# A minibinder against Tetratricopeptide TPR_2

The target was Tetratricopeptide TPR_2 from Microcystis aeruginosa.

Target sequence: MRRQLQDKYSEELAKDIRQFEEKVYKNAETIGQKYPEIAELFESKPTDIAQLQKNIAPDTLVIQPVLLGNKATLFLITRDKLTVIQSDAKADDFNQLVSQYRTQLADYKNADYLVTGSKLYEILIRPIESQIATSSPKNIAIIATGQLRYIPFETLYDKKNDQVLLEKYPIYYLTRISTSKLNGFYFGSPI

Starting binder sequence: MSRSEKIERRAEHKLEYLERELEEAEAEDPDDEEDEEEQELMIQFLQLSIRFTEHLLERTRKSQ

Folding the sequences together gives this model.
Amino acid sequence: MRRQLQDKYSEELAKDIRQFEEKVYKNAETIGQKYPEIAELFESKPTDIAQLQKNIAPDTLVIQPVLLGNKATLFLITRDKLTVIQSDAKADDFNQLVSQYRTQLADYKNADYLVTGSKLYEILIRPIESQIATSSPKNIAIIATGQLRYIPFETLYDKKNDQVLLEKYPIYYLTRISTSKLNGFYFGSPI
Amino acid sequence: MSRSEKIERRAEHKLEYLERELEEAEAEDPDDEEDEEEQELMIQFLQLSIRFTEHLLERTRKSQ
């Protein structure tokens, strides 16, 4: 009984995983066509995104947060997957939070940055925490544009667990997904 | 290795990374005024990240 139920459950789960993977890869082509910005990050046309993902080290998760309309859109990119998660964020409120955060963080003796940092964590990190945990990366690389370029993501505060992001993962920054900076030297190769 | 020791080692590696990135950013020769402004913002960002990472490192060492 348990073995038959386990076999049926495993087969249905495997089918669901395959269908999800197909949707992710199909969405990557659609996303690259809808959002030419991601193609510019790969320095190629949208149809080549999967090939350029091969430049990402196996243990690295690349996160590109982008403000699109009234949402923060988070592209999660690994060697094998592209996932898109959206978080509600009004552009004006978000830009004000970012500006305020940079000022507060410069005066880190004052704890005000923890409040603002937790709000940014809820917008930028909390929505993708399960995907980060499932990926289990050794390194996180941030590719940020616009207002997000100047947020030190490693300082964002997880109020629930009383941790800043650097306490959870090594954080690095990239201008784009390209050849030499995605090598393992920057993303967890010990010297 | 304890959680505190893992955080300490990670912060030390982060500082090495940030300091190298800062040296590279400072060494760039901007082509125009827009590139110069971008360079300044990048330098300020790296300096802020360094200061915070040093602060985290100090707090982690004191809690041991």
């Amino acid at each position: 009984m348990r073995r038959q139920l386990q076999d049926k459950y495993s087969e249905e789960l495997a089918k669901d995983i395959r269908q999800f993977e197909e949707k992710v890869y199909k969405n990557a082509e659609t996303i690259g066509q809808k959002y030419p910005e991601i193609a510019e990050l790969f320095e190629s046309k949208p149809t080549d995104i999967a090939q350029l993902q091969k430049n990402i080290a196996p243990d690295t998760l690349v996160i590109q947060p982008v403000l699109l309309g009234n949402k923060a859109t988070l592209f999660l990119i690994t060697r094998d997957k592209l996932t898109v998660i959206q978080s509600d964020a009004k552009a004006d409120d978000f830009n004000q939070l970012v500006s305020q955060y940079r000022t507060q963080l410069a005066d880190y003796k004052n704890a005000d940055y923890l409040v603002t940092g937790s709000k940014l964590y809820e917008i930028l990190i909390r929505p993708i925490e399960s995907q980060i945990a499932t990926s289990s990366p050794k390194n996180i690389a941030i590719i940020a544009t616009g207002q997000l370029r100047y947020i030190p993501f490693e300082t964002l505060y997880d109020k629930k667990n009383d941790q800043v992001l650097l306490e959870k993962y090594p954080i690095y920054y990239l201008t784009r997904i390209s050849t030499s900076k995605l090598n393992g030297f920057y993303f967890g190769s010990p010297i | 290795m304890s959680r505190s020791e893992k955080i300490e080692r990670r912060a030390e590696h982060k500082l090495e990374y940030l300091e190298r990135e800062l040296e590279e950013a400072e060494a760039e020769d901007p082509d125009d005024e827009e590139d110069e402004e971008e360079q300044e913002l990048m330098i300020q960002f790296l300096q802020l990240s360094i200061r915070f990472t040093e602060h985290l490192l100090e707090r982690t060492r004191k809690s041991q």

All structures and binding outcomes described here were predicted by computation, and none was measured.

## The contacts along helix 2

The first variant carried Leu56→Lys in the binder's second helix, where leucine lay against target Leu166 and Glu167. The mutation was predicted to be neutral, and the starting design remained the running best. Lysine kept both contacts and added a salt bridge to Glu167, while binder Tyr17 picked up target Phe185. Charged groups must shed water to pair, a cost that may have cancelled the benefit of the bridge.

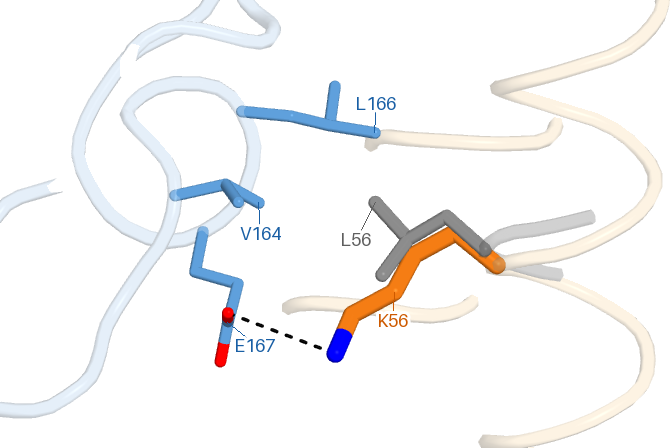
Leu56→Lys, with the old side chain in gray, the new one in orange, and target Val164, Leu166 and Glu167 in blue. Dashes in these pictures mark polar contacts in a single prediction; the text follows the consensus of the predictions, so the two can differ.

Leu46→Phe changed a helix 2 residue that had no lasting contact with the target. This variant outperformed the starting design in silico and became the running best. The new ring only grazed target Thr175, so the contacts did little to explain the gain.

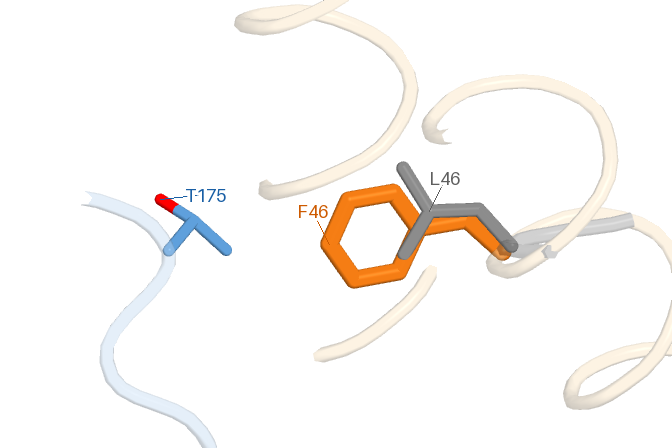
Leu46→Phe beside target Thr175.

Leu48→Gly removed a side chain that rested on Leu105 and Ala106 in a target helix. The variant scored far below the running best and was discarded. Glycine hardly reached Leu105, and binder Ser49 lost its hydrogen bond to target Glu154. The loss of hydrophobic packing was a likely cause, perhaps compounded by glycine's tendency to loosen helices.

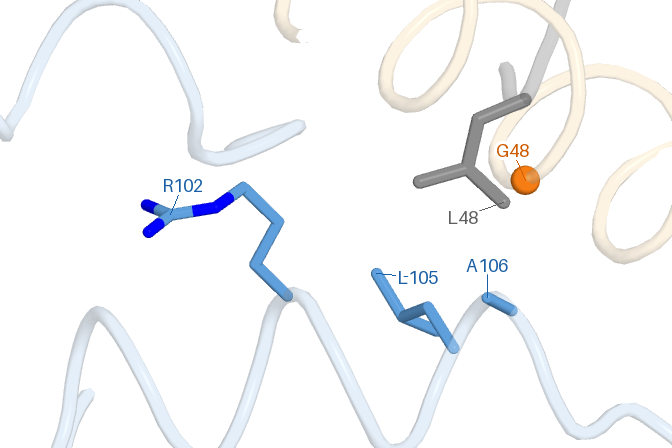
Leu48→Gly with target Arg102, Leu105 and Ala106.

Next door, Ser49→Lys replaced the serine that hydrogen-bonded to target Glu154. It was predicted to weaken binding greatly, so serine stayed. Lysine formed a salt bridge with Glu154 and met target Pro152, but binder Met42, Phe45 and Leu48 lost contact with target Tyr150, Tyr173 and Ala106, respectively. The long side chain probably wedged the helix out of place, costing more than the ion pair returned.

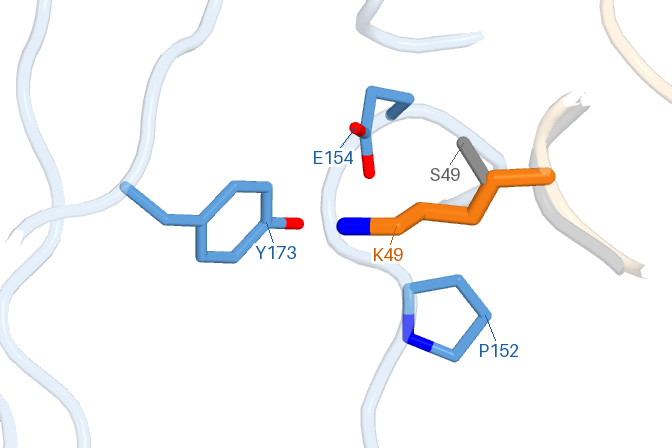
Ser49→Lys with target Pro152, Glu154 and Tyr173.

## Positions facing target Gln163, Thr175 and Tyr113

Near the start of helix 1, Arg3→His altered a residue that just brushed target Gln163. The variant scored about level with the running best and was not kept. Histidine made glancing contact with target Gln163 and Glu167, and binder Arg59 gained a salt bridge to the latter. Position 3 seemed too peripheral to matter much.

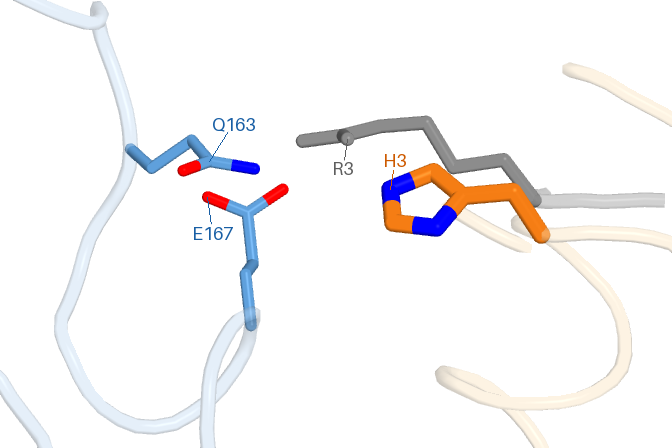
Arg3→His near target Gln163 and Glu167.

Phe46→Ile exchanged the ring that skimmed target Thr175 for a branched aliphatic side chain. It underperformed in silico, and Phe46 was retained. Isoleucine, like the original leucine, made no steady target contact. The ring's longer reach or its packing within the binder may have set it above both, although so faint a contact left the reason uncertain.

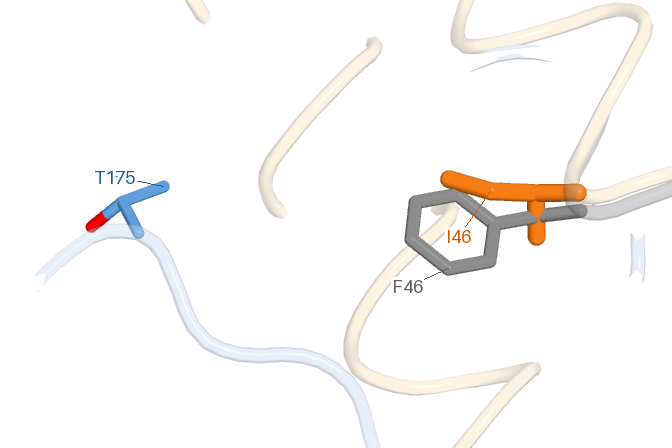
Phe46→Ile beside target Thr175.

Further along helix 2, Phe52→Asn replaced a ring nestled among target Leu105, Tyr113, Thr155 and Val164. The mutation was predicted to destabilize the complex severely and was dropped. Asparagine held on to Thr155 alone, and binder Met42 lost target Tyr150, although binder Arg59 gained a salt bridge to target Glu167. A small polar amide was presumably a poor match for this largely hydrophobic patch.

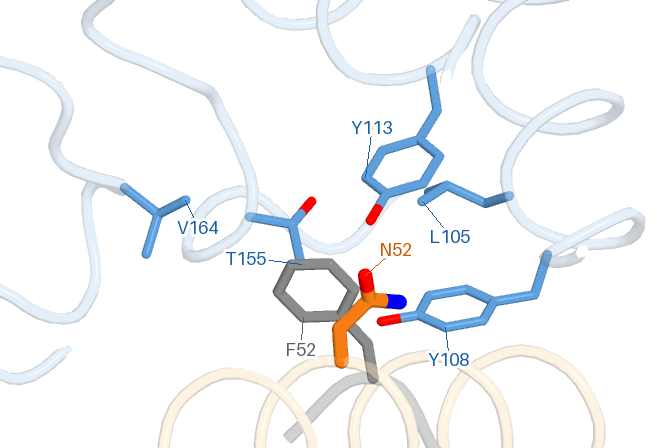
Phe52→Asn among target Leu105, Tyr108, Tyr113, Thr155 and Val164.

## Around target Glu154 and the Arg102–Tyr108 stretch

In helix 1, Lys14→His changed a residue that formed a salt bridge with target Glu154, lay against target Leu166 and hydrogen-bonded to the backbone of target Ile171. The variant scored above the running best and took its place, carrying His14 alongside Phe46. Histidine hydrogen-bonded to Glu154 and packed against it, Leu166 and Ile171. Its compact ring may have satisfied the carboxylate while giving up less freedom of movement than a flexible lysine.

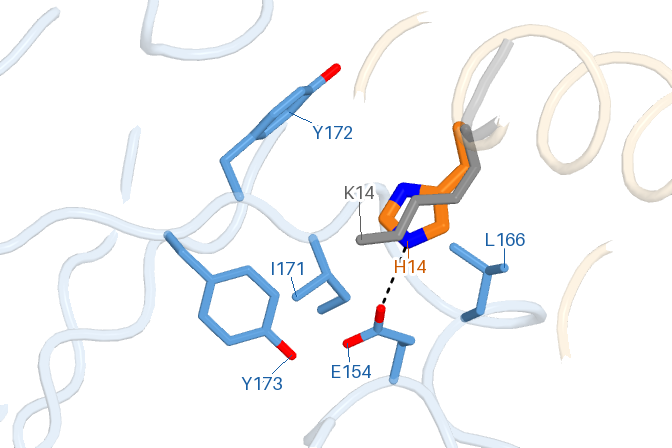
Lys14→His with target Glu154, Leu166, Ile171, Tyr172 and Tyr173.

Arg51→Lys kept the positive charge at a helix 2 position that, in the running best, only lightly touched target Ala106 and Tyr108. The swap was predicted to be neutral, and arginine stayed. Lysine retained just a faint contact with Tyr108, suggesting that neither side chain contributed much.

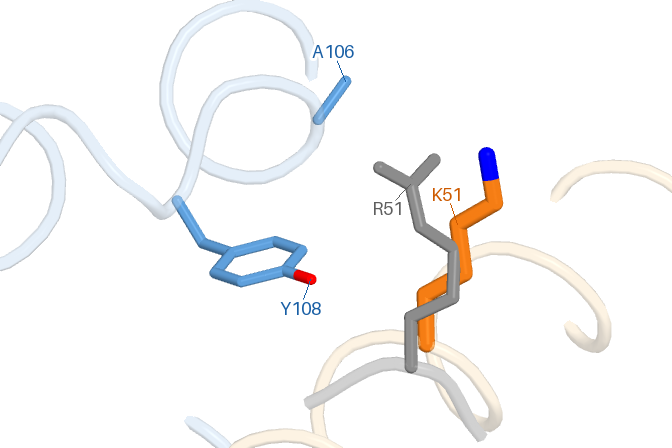
Arg51→Lys near target Ala106 and Tyr108.

Ser49→Tyr put an aromatic ring in place of the serine bonded to target Glu154. This variant underperformed the running best by a wide margin in silico and was set aside. Tyrosine lay against target Pro152 and Tyr173 but gave up the hydrogen bond. Binder Phe45 lost target Ile151 and Pro152, and binder Leu48 lost target Ala106, while binder His13 gained a hydrogen bond to target Tyr172. As with lysine, bulk here appeared to displace the neighbours.

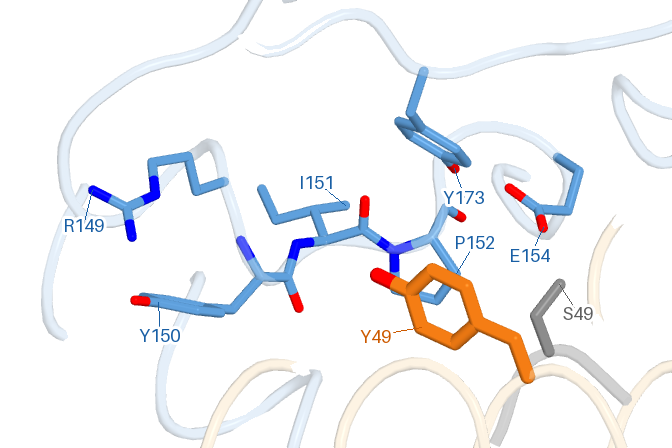
Ser49→Tyr with target Arg149 to Pro152, Glu154 and Tyr173.

Gln44→Asp introduced a negative charge at a helix 2 site then lacking a steady target partner. Predicted binding was essentially unchanged, and the mutation was not carried forward. Aspartate came only into marginal contact with target Arg102, apparently too little for the opposite charges to help.

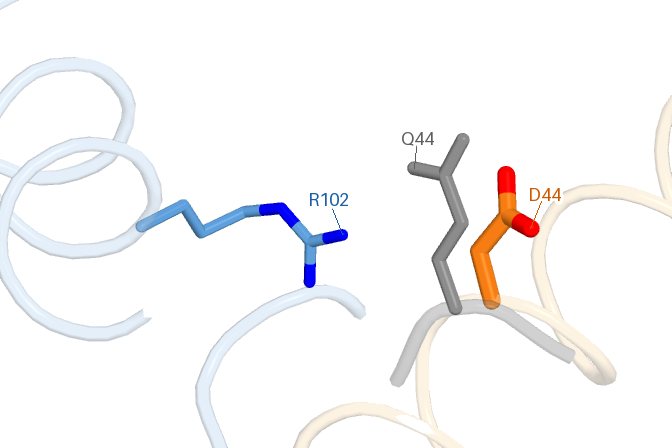
Gln44→Asp near target Arg102.

His14→Asn/Leu48→Trp altered both helices at once. Histidine had contacted target Glu154, Leu166 and Ile171, and leucine had covered target Leu105 and Ala106. The pair was predicted to be strongly deleterious, and neither mutation was kept. Asparagine touched target Leu166 and Pro170 and bonded to the Ile171 backbone but lost Glu154, while tryptophan traded Leu105 for target Arg102. New contacts from binder Arg10, Thr53 and Arg59 did not compensate. Either lost partner could have mattered, but the two effects could not be separated.

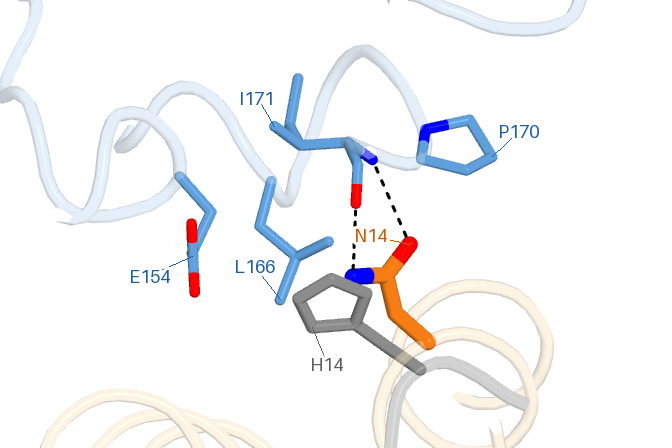
His14→Asn with target Glu154, Leu166, Pro170 and Ile171.

## The flank of helix 1 and the target's Arg149–Pro152 stretch

Glu16→Lys reversed the charge of a helix 1 residue with no persistent target contact. The variant scored on a par with the running best, which stayed in place. Lysine found no partner either, and a new hydrogen bond from binder His13 to target Tyr172 brought no evident benefit.

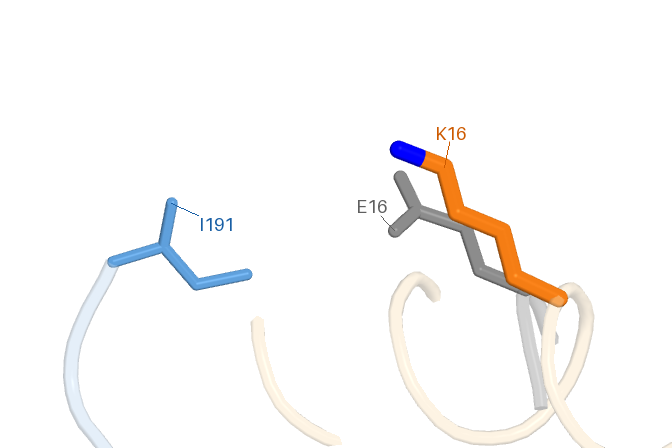
Glu16→Lys with target Ile191.

Phe45→Tyr added a hydroxyl to the helix 2 ring that sat against target Tyr150, Ile151, Pro152 and Tyr173. It was predicted to weaken binding sharply and was rejected. Tyrosine hydrogen-bonded to Tyr173 and kept the other contacts except Tyr150. Accommodating the hydroxyl on a rigid ring may have forced a poorer fit, though the contacts explained the size of the loss only in part.

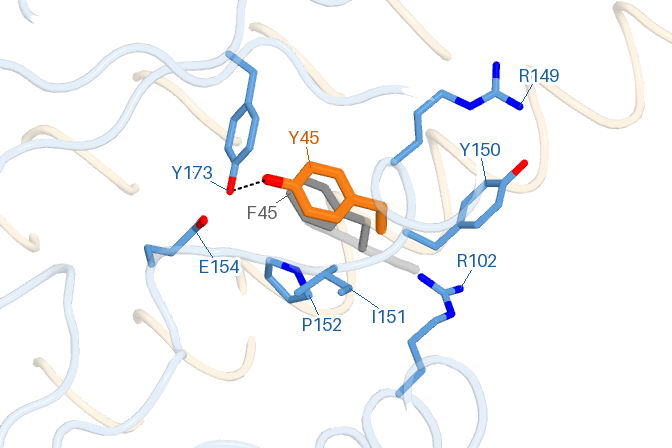
Phe45→Tyr with target Arg102, Arg149 to Pro152, Glu154 and Tyr173.

Phe45→Lys/Ser49→Gly replaced that same ring together with the serine one turn away, which bonded to target Glu154. The combination was predicted to stabilize the complex and became the running best. Lysine kept all of the ring's partners, packed against target Arg149 and hydrogen-bonded to its backbone. Glycine barely reached target Pro152 and Glu154, and binder Met42 gained contact with Arg149. Lysine's flexible hydrocarbon stem may have stood in for the ring, with glycine making room, but neither mutation was tested alone.

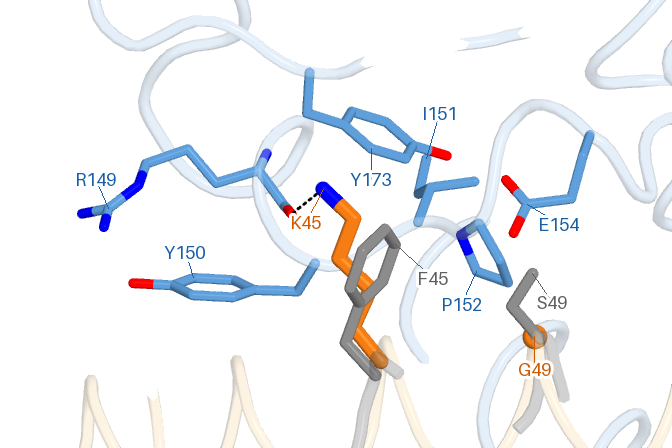
Phe45→Lys/Ser49→Gly with target Arg149 to Pro152, Glu154 and Tyr173.

Glu16→Phe placed a hydrophobic ring at the helix 1 site where glutamate had no regular target partner. It made no appreciable difference in silico, so glutamate remained. Phenylalanine also failed to engage the target, and the similar results for acidic, basic and aromatic residues suggested that this position lay outside the interface.

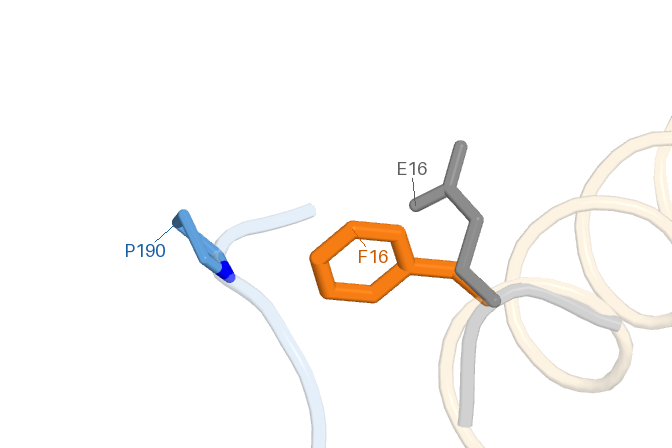
Glu16→Phe with target Pro190.

Early in helix 2, Glu38→Arg reversed the charge of a residue that formed a salt bridge with target Arg149. The variant scored about the same as the running best and was not adopted. Arginine lost the bridge and merely brushed target Arg149 and Tyr150, implying that this ion pair had been worth little.

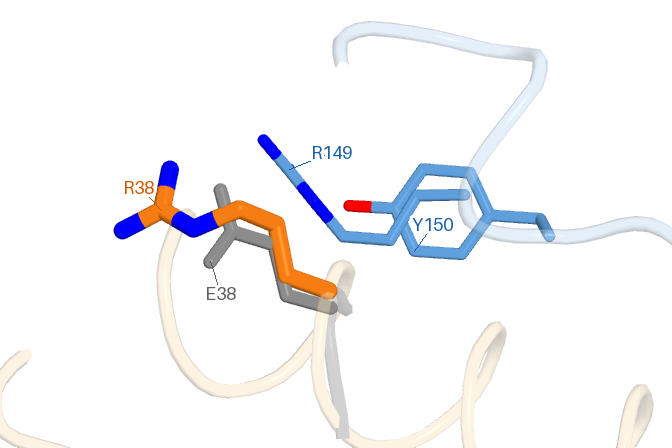
Glu38→Arg near target Arg149 and Tyr150.

## The interface as a whole

The best design overall carried Lys14→His/Phe45→Lys/Leu46→Phe/Ser49→Gly. It far outperformed the starting design in silico, and its interface was predicted with confidence.

Final binder sequence: MSRSEKIERRAEHHLEYLERELEEAEAEDPDDEEDEEEQELMIQKFQLGIRFTEHLLERTRKSQ

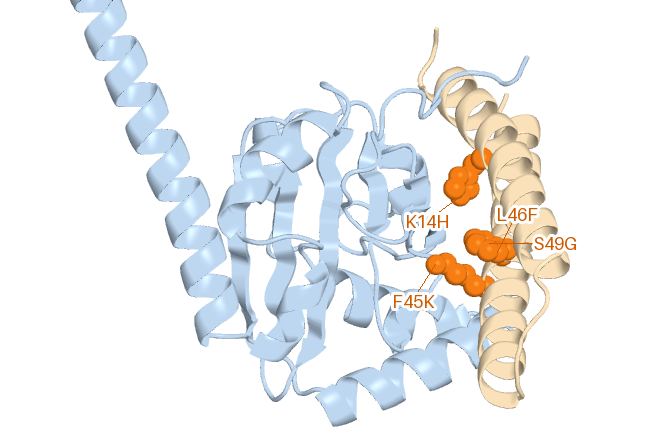
The final complex, with the target in pale blue, the binder in pale orange and the side chains that differ from the start as orange spheres.

On binder helix 2, the predictions favored hydrophobic anchors: Leu48 against target Leu105 and Ala106, and Phe52 against target Tyr113, Thr155 and Val164. Position 45 called for a side chain able to lie along target Tyr150 to Pro152, and position 49 for a small one, with Lys45 and Gly49 the best pairing tried. Phenylalanine was preferred at position 46 for unclear reasons.

On helix 1, the predictions favored histidine at position 14, where it combined packing with hydrogen bonds to target Glu154 and the Ile171 backbone. Binder Arg10 and Tyr17 also packed against the target and bonded to its backbone, but were never varied.

The changes to avoid, by these predictions, were bulk at binder position 49, tyrosine at 45, and stripping the hydrophobic side chain from 48 or 52. Making or breaking salt bridges at positions 56 and 38 mattered little. Modelled binding appeared to depend most on side chains that fitted the centre of the interface without dislodging their neighbours.